# Editing an antibody Fv against an SRPBCC family protein

The target is an SRPBCC family protein from Methanosarcinales: MITSKIKFTVKASVEVVWAYLEDVRNYACTIPGCVSCKPTGYDTHHWLFDFRVGPFVKRMEIRGKTIELDPPHYGKWIGHSDDAIVSGETTIKSLENGNTGVMYTMEIEPESIILKCLTPLIKEKMVKDLKQYARNVKNHLE

The starting Fv, numbered sequentially along each chain: VH: QVQLVQSGAEVKKPGASVKVSCKAFGYTFTSNPMHWVRQAPGQGLEWVGRISPKKGKTRYAQKFQGRVTMTRDTSISTAYMELSRLRSDDTAVYYCARMDPDPGFALSSWGQGTMVTVSS VL: DIQMTQSPSSVSASVGDRVTIACQASQYVTSRFNWYQQRPGKAPQLLIIKASNLHSGVPSRFSGSGSGTDFTLTINSLQPEDFATYYCQQFFFSPLTFGGGTKLEIK

All structures here are computed rather than measured, so read every effect on binding as a prediction.

## Trial 1: light threonine 30 to asparagine

With light threonine 30 changed to asparagine, predicted association is favored over the starting sequence. In CDR-L1, Thr30 only grazes target Glu22, whereas Asn30 hydrogen bonds to it, and light Phe92 now rests against Glu22 too. The amide probably reaches the carboxylate more easily than the short hydroxyl does. This variant becomes the parent sequence, on which further edits are made.

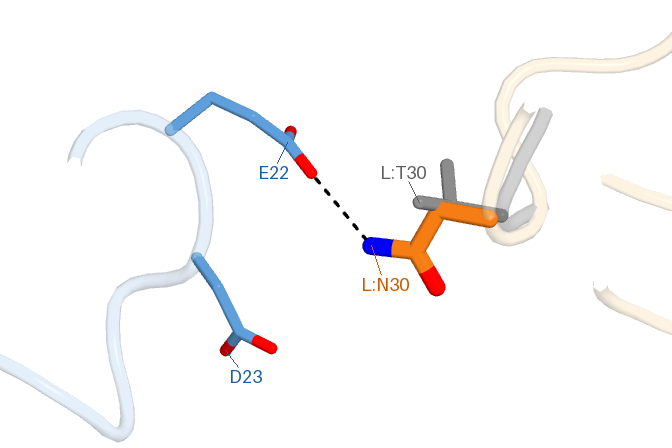
Light threonine 30 to asparagine, with the old side chain gray, the new one orange, and target Glu22 and Asp23 blue. Each close-up shows one of several predicted models, with close polar atoms joined by dashes; some don't hold up in repeat predictions, and the text doesn't count them.

## Trial 2: light phenylalanine 92 to leucine and phenylalanine 93 to histidine

Once light Leu92 and His93 are introduced, binding is expected to fall sharply relative to the parent sequence. In the parent's CDR-L3, Phe92 lies against target Trp18, Ala19 and Glu22 and makes a backbone hydrogen bond to Trp18, while Phe93 meets target Glu15, Trp18 and Pro72. The variant has no reliable modeled pose. Reduced cover of this largely helical patch may be responsible, but neither edit is isolated.

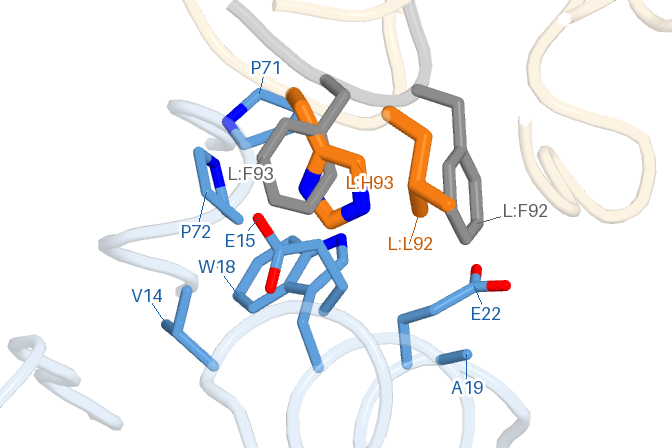
Light phenylalanine 92 to leucine and phenylalanine 93 to histidine, near target Glu15, Trp18, Ala19 and Pro72.

## Trial 3: heavy proline 103 to aspartate and light arginine 32 to histidine

Predicted affinity with heavy Asp103 and light His32 shows a steep decline from the parent sequence. Heavy Pro103 had rested on target Tyr42, and light Arg32 had formed salt bridges with target Glu22 and Asp43. The new complex is uncertain. A short, mostly neutral histidine would plausibly miss those acids, though the aspartate could also contribute.

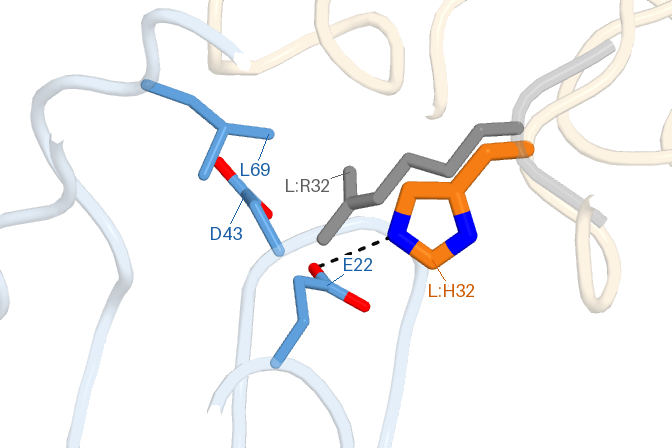
Light arginine 32 to histidine, with target Glu22, Asp43 and Leu69.

## Trial 4: light asparagine 53 to aspartate and phenylalanine 92 to leucine

The variant with light Asp53 and Leu92 is predicted to bind far less avidly than the parent sequence. Asn53 in CDR-L2 had touched target Tyr42, and Phe92 had covered the target helix around Trp18. No dependable pose emerges. Leu92 is shared with trial 2, which casts suspicion on it without clearing Asp53.

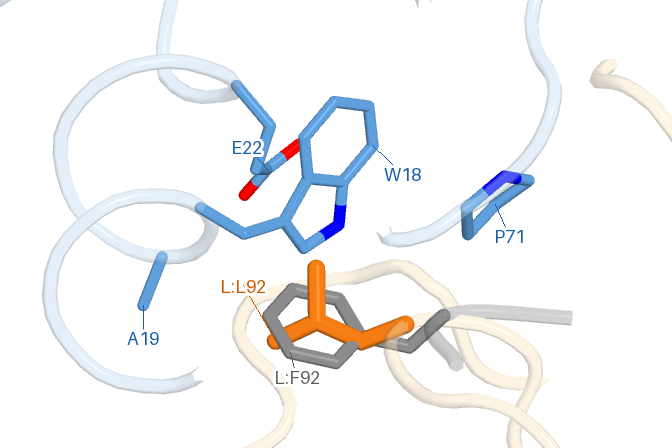
Light phenylalanine 92 to leucine, beside target Trp18, Ala19 and Glu22.

## Trial 5: heavy arginine 50 to glycine

For the binder carrying heavy Gly50, computed association is on par with the parent sequence. Arg50 in CDR-H2 lies against target Asp70 and forms a salt bridge with it, while glycine makes no lasting contact. The bridge seems dispensable, perhaps because heavy Arg59 also pairs with Asp70. The parent keeps Arg50.

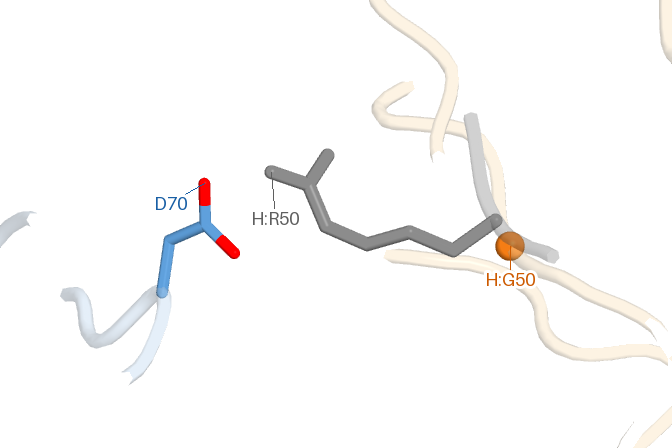
Heavy arginine 50 to glycine, next to target Asp70.

## Trial 6: heavy phenylalanine 105 to tyrosine

Once heavy phenylalanine 105 becomes tyrosine, binding is expected to drop far below that of the parent sequence. This CDR-H3 ring sits against target Asp43 and the strand from Thr66 through Leu69. The tyrosine variant cannot be placed with confidence. Since only a hydroxyl is added, the site probably lacks either room for it or a partner to compensate for its burial.

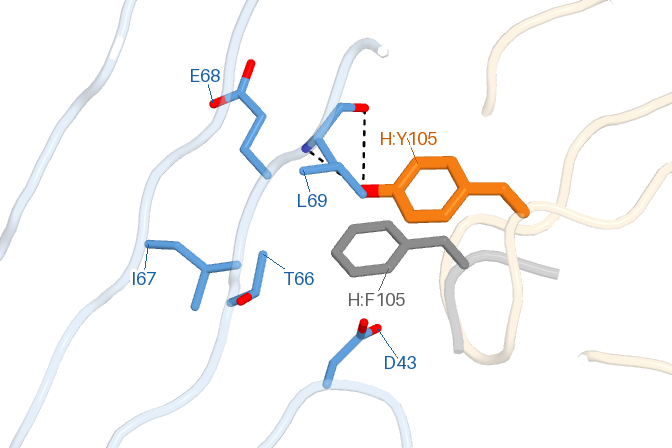
Heavy phenylalanine 105 to tyrosine, with target Asp43 and Thr66 through Leu69.

## Trial 7: light phenylalanine 92 to serine

The affinity prediction for light Ser92 is a large decline from the parent sequence. The ring that covered target Trp18, Ala19 and Glu22 is gone, and the pose is unresolved. This edit stands alone, so position 92 itself matters, presumably because a small polar side chain cannot supply the same packing surface.

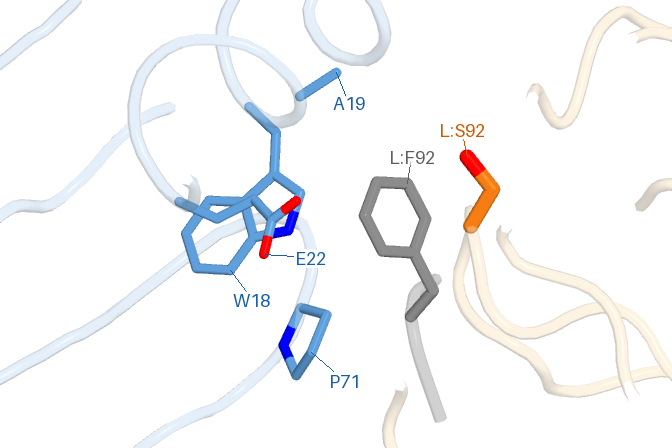
Light phenylalanine 92 to serine, facing target Trp18, Ala19 and Glu22.

## Trial 8: heavy serine 52 to lysine and light phenylalanine 33 to leucine

The variant with heavy Lys52 and light Leu33 is predicted to bind more avidly than the parent sequence. Ser52 in CDR-H2 had no stable target contact, but lysine reaches target Glu68 and Asp70 to form salt bridges. Light position 33 stays off the target either way. Heavy Asp102 gains packing against target Lys65, while heavy Arg59 and light Lys50 lose theirs against target Asp70 and Tyr42, respectively.

A positive charge beside an acidic strand is the likelier explanation, although the edits are not separated. Both are carried forward.

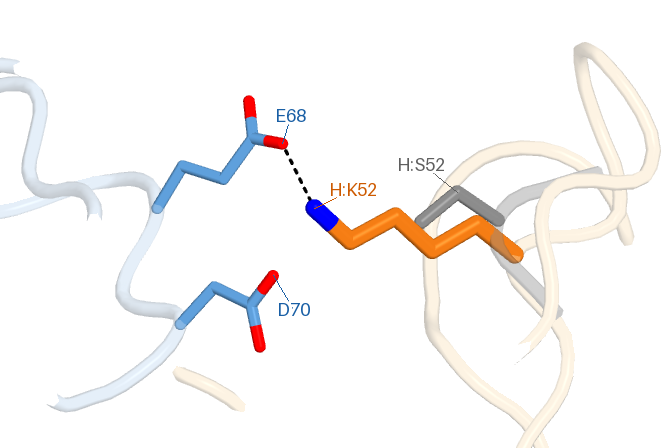
Heavy serine 52 to lysine, with target Glu68 and Asp70.

## Trial 9: heavy arginine 50 to tryptophan and lysine 52 to tyrosine

For the binder carrying heavy Trp50 and Tyr52, modeled association is strongly disfavored relative to the parent sequence. Arg50 had paired with target Asp70, and Lys52 with Glu68 and Asp70. Neutral aromatics cannot replace those salt bridges and may crowd the loop, but there is no trustworthy pose to check this against.

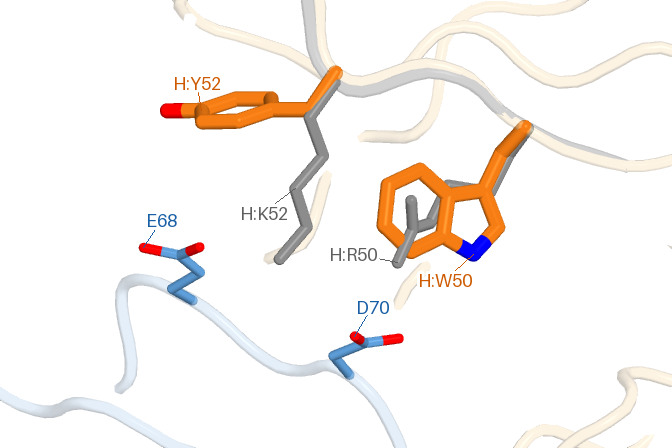
Heavy arginine 50 to tryptophan and lysine 52 to tyrosine, laid onto the parent's pose near target Glu68 and Asp70.

## Trial 10: light phenylalanine 92 to tryptophan

With light Trp92 in place, binding is expected to stay level with the parent sequence. Tryptophan preserves the backbone hydrogen bond to target Trp18 and the packing against Trp18, Ala19 and Glu22. Nearby, light Tyr28 loses contact with target Ala19, and light Phe93 with target Val14. Either aromatic appears adequate, and Phe92 stays.

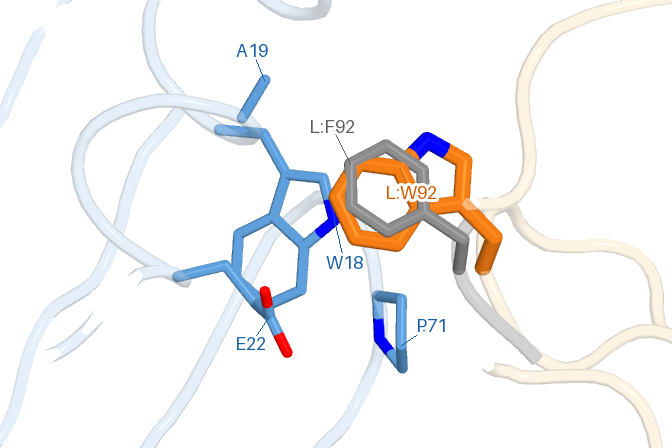
Light phenylalanine 92 to tryptophan, beside target Trp18, Ala19 and Glu22.

## Trial 11: heavy phenylalanine 105 to valine and light arginine 32 to lysine

Computed affinity with heavy Val105 and light Lys32 falls far below that of the parent sequence. Phe105 had spanned target Thr66 through Leu69, while Arg32 had bridged target Glu22 and Asp43 and touched Leu69. No convincing pose is found. Valine may underfill its site, and lysine keeps the charge but lacks arginine's broad hydrogen-bonding head. Either edit could be responsible.

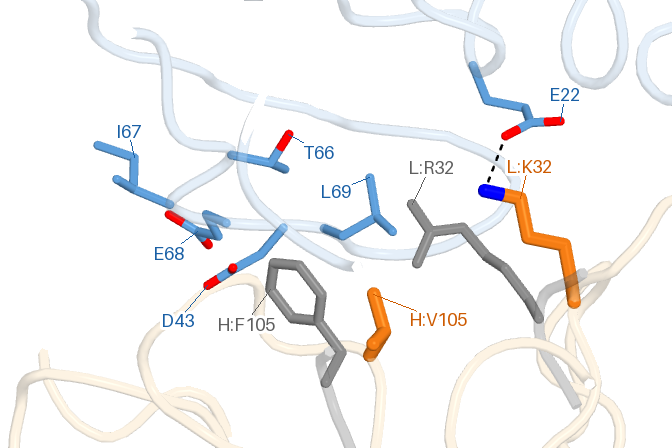
Heavy phenylalanine 105 to valine and light arginine 32 to lysine, with target Glu22, Asp43 and Thr66 through Leu69.

## Trial 12: light serine 94 to arginine

The light Arg94 variant is predicted to bind less avidly than the parent sequence. Ser94 only brushes target Pro71 and Pro72. Arginine forms a salt bridge with target Asp70, hydrogen bonds to His73 and the Pro71 backbone, and leans on Pro72. Light Lys50 also gains contact with target Tyr42, but heavy Arg59 loses its bridge to Asp70. These contacts do not readily explain the decline, though crowding of positive charges around Asp70 is a possibility.

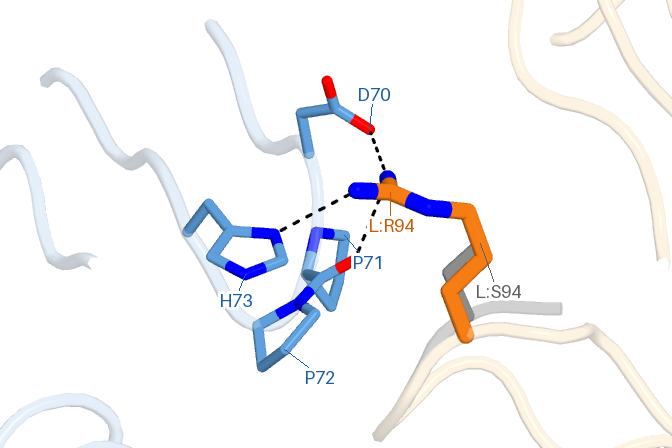
Light serine 94 to arginine, along target Asp70 through His73.

## Trial 13: light asparagine 30 to glutamate and phenylalanine 92 to valine

For the binder carrying light Glu30 and Val92, predicted association is heavily disfavored relative to the parent sequence. Asn30 had hydrogen bonded to target Glu22, which Phe92 also touched. The variant's placement is uncertain. Glutamate may repel Glu22, while valine removes the ring that earlier trials suggest is needed.

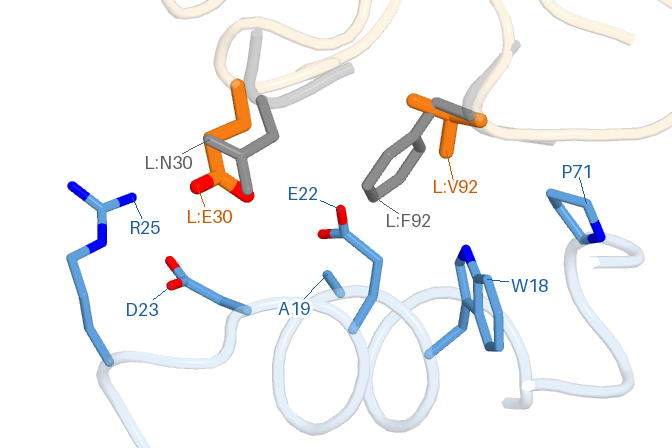
Light asparagine 30 to glutamate and phenylalanine 92 to valine, laid onto the parent's pose near target Trp18, Glu22, Asp23 and Arg25.

## Trial 14: heavy lysine 52 to histidine and arginine 59 to glutamine

Once heavy His52 and Gln59 are introduced, binding is expected to decrease relative to the parent sequence. His52 gives up the salt bridges to target Glu68 and Asp70, and Gln59 merely skims Asp70 where arginine had paired with it. Packing also lapses between heavy Asp102 and target Lys65, and between light Arg32 and target Leu69. The result fits a preference for positive charge facing this strand.

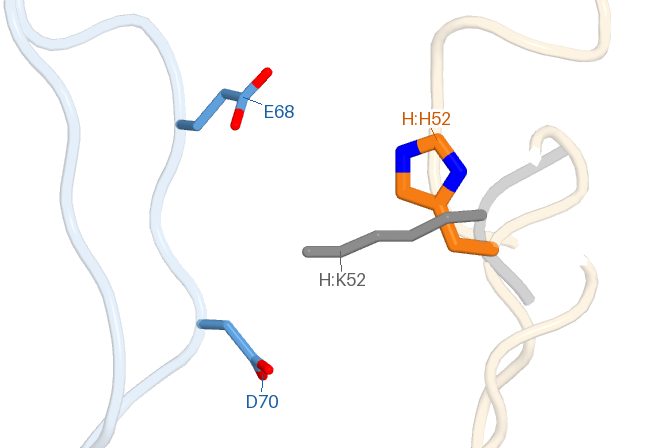
Heavy lysine 52 to histidine, with target Glu68 and Asp70.

## Trial 15: heavy proline 103 to glutamate and light phenylalanine 93 to glycine

The affinity prediction for heavy Glu103 with light Gly93 is an improvement over the parent sequence. Glu103 only grazes target Tyr42, where proline had packed. Gly93 gives up the ring's packing against target Val14, Glu15 and Pro72, and just brushes Pro71 and Pro72. Light Lys50 now lies against Tyr42 and hydrogen bonds to its backbone. Meanwhile, heavy Arg59 loses its bridge to target Asp70, and heavy Asp102 and light Arg32 lose packing against target Lys65 and Leu69, respectively.

The contacts do not explain the gain well; perhaps more flexible loops settle better. Neither edit can be credited alone, and both enter the parent sequence.

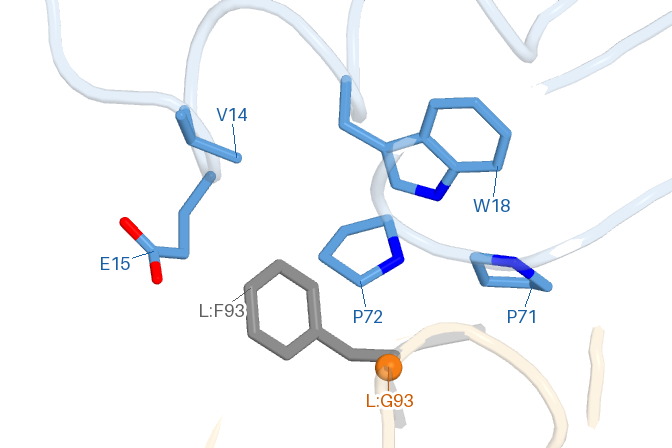
Light phenylalanine 93 to glycine, near target Val14, Glu15, Pro71 and Pro72.

## Trial 16: light phenylalanine 92 to tryptophan, beside Gly93

On this background, the light Trp92 variant is predicted to bind about as well as the parent sequence. It still covers target Trp18, Ala19 and Glu22, although the backbone hydrogen bond to Trp18 is lost. Aromatic packing may therefore matter more than that bond. Phe92 is retained.

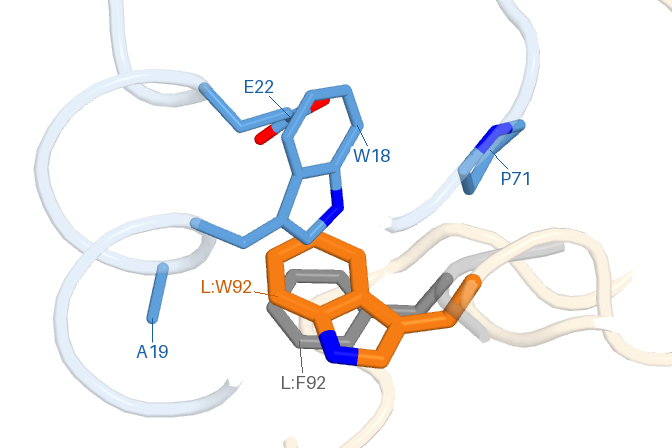
Light phenylalanine 92 to tryptophan, with target Trp18, Ala19, Glu22 and Pro71.

## The resulting design

The best design comes from trial 15: VH: QVQLVQSGAEVKKPGASVKVSCKAFGYTFTSNPMHWVRQAPGQGLEWVGRIKPKKGKTRYAQKFQGRVTMTRDTSISTAYMELSRLRSDDTAVYYCARMDPDEGFALSSWGQGTMVTVSS VL: DIQMTQSPSSVSASVGDRVTIACQASQYVNSRLNWYQQRPGKAPQLLIIKASNLHSGVPSRFSGSGSGTDFTLTINSLQPEDFATYYCQQFFGSPLTFGGGTKLEIK

It carries heavy Lys52 and Glu103 with light Asn30, Leu33 and Gly93. Its interface is modeled with confidence, and its predicted binding is far better than that of the starting Fv.

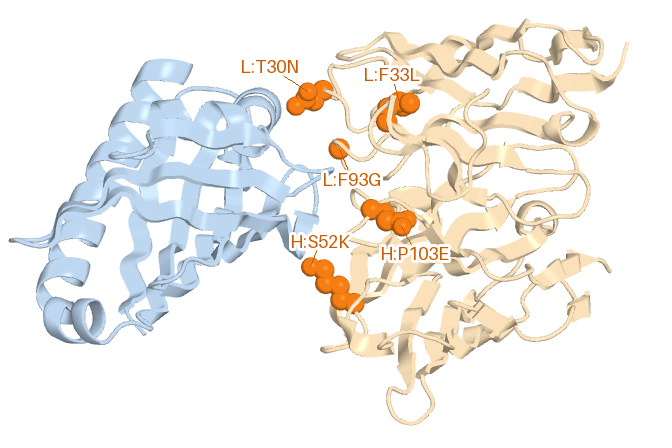
The whole final complex, with the target pale blue, the binder pale orange, and side chains that differ from the start as orange spheres.

## What this target wants

The predictions favor aromatic anchors surrounded by partners for the target's acids. Heavy 105 prefers phenylalanine against target Thr66 through Leu69, and light 92 takes phenylalanine or tryptophan against the helix at target Trp18. In the favored design, light Arg32 bridges target Glu22 and Asp43, light Asn30 hydrogen bonds to Glu22, and light Lys50 pairs with Asp43 while joining light Ile49 and Asn53 around target Tyr42. Heavy Lys52 and the more dispensable Arg50 meet target Asp70, and heavy Asp102 pairs with target Lys65.

The predictions argue against tyrosine at heavy 105, nonaromatic residues at light 92 and arginine at light 94. Replacing light Arg32 or removing several positive charges from CDR-H2 also looks risky, though that evidence comes from paired edits. Heavy Pro103 and light Phe93 can give way together to glutamate and glycine, so not every packing contact needs preserving.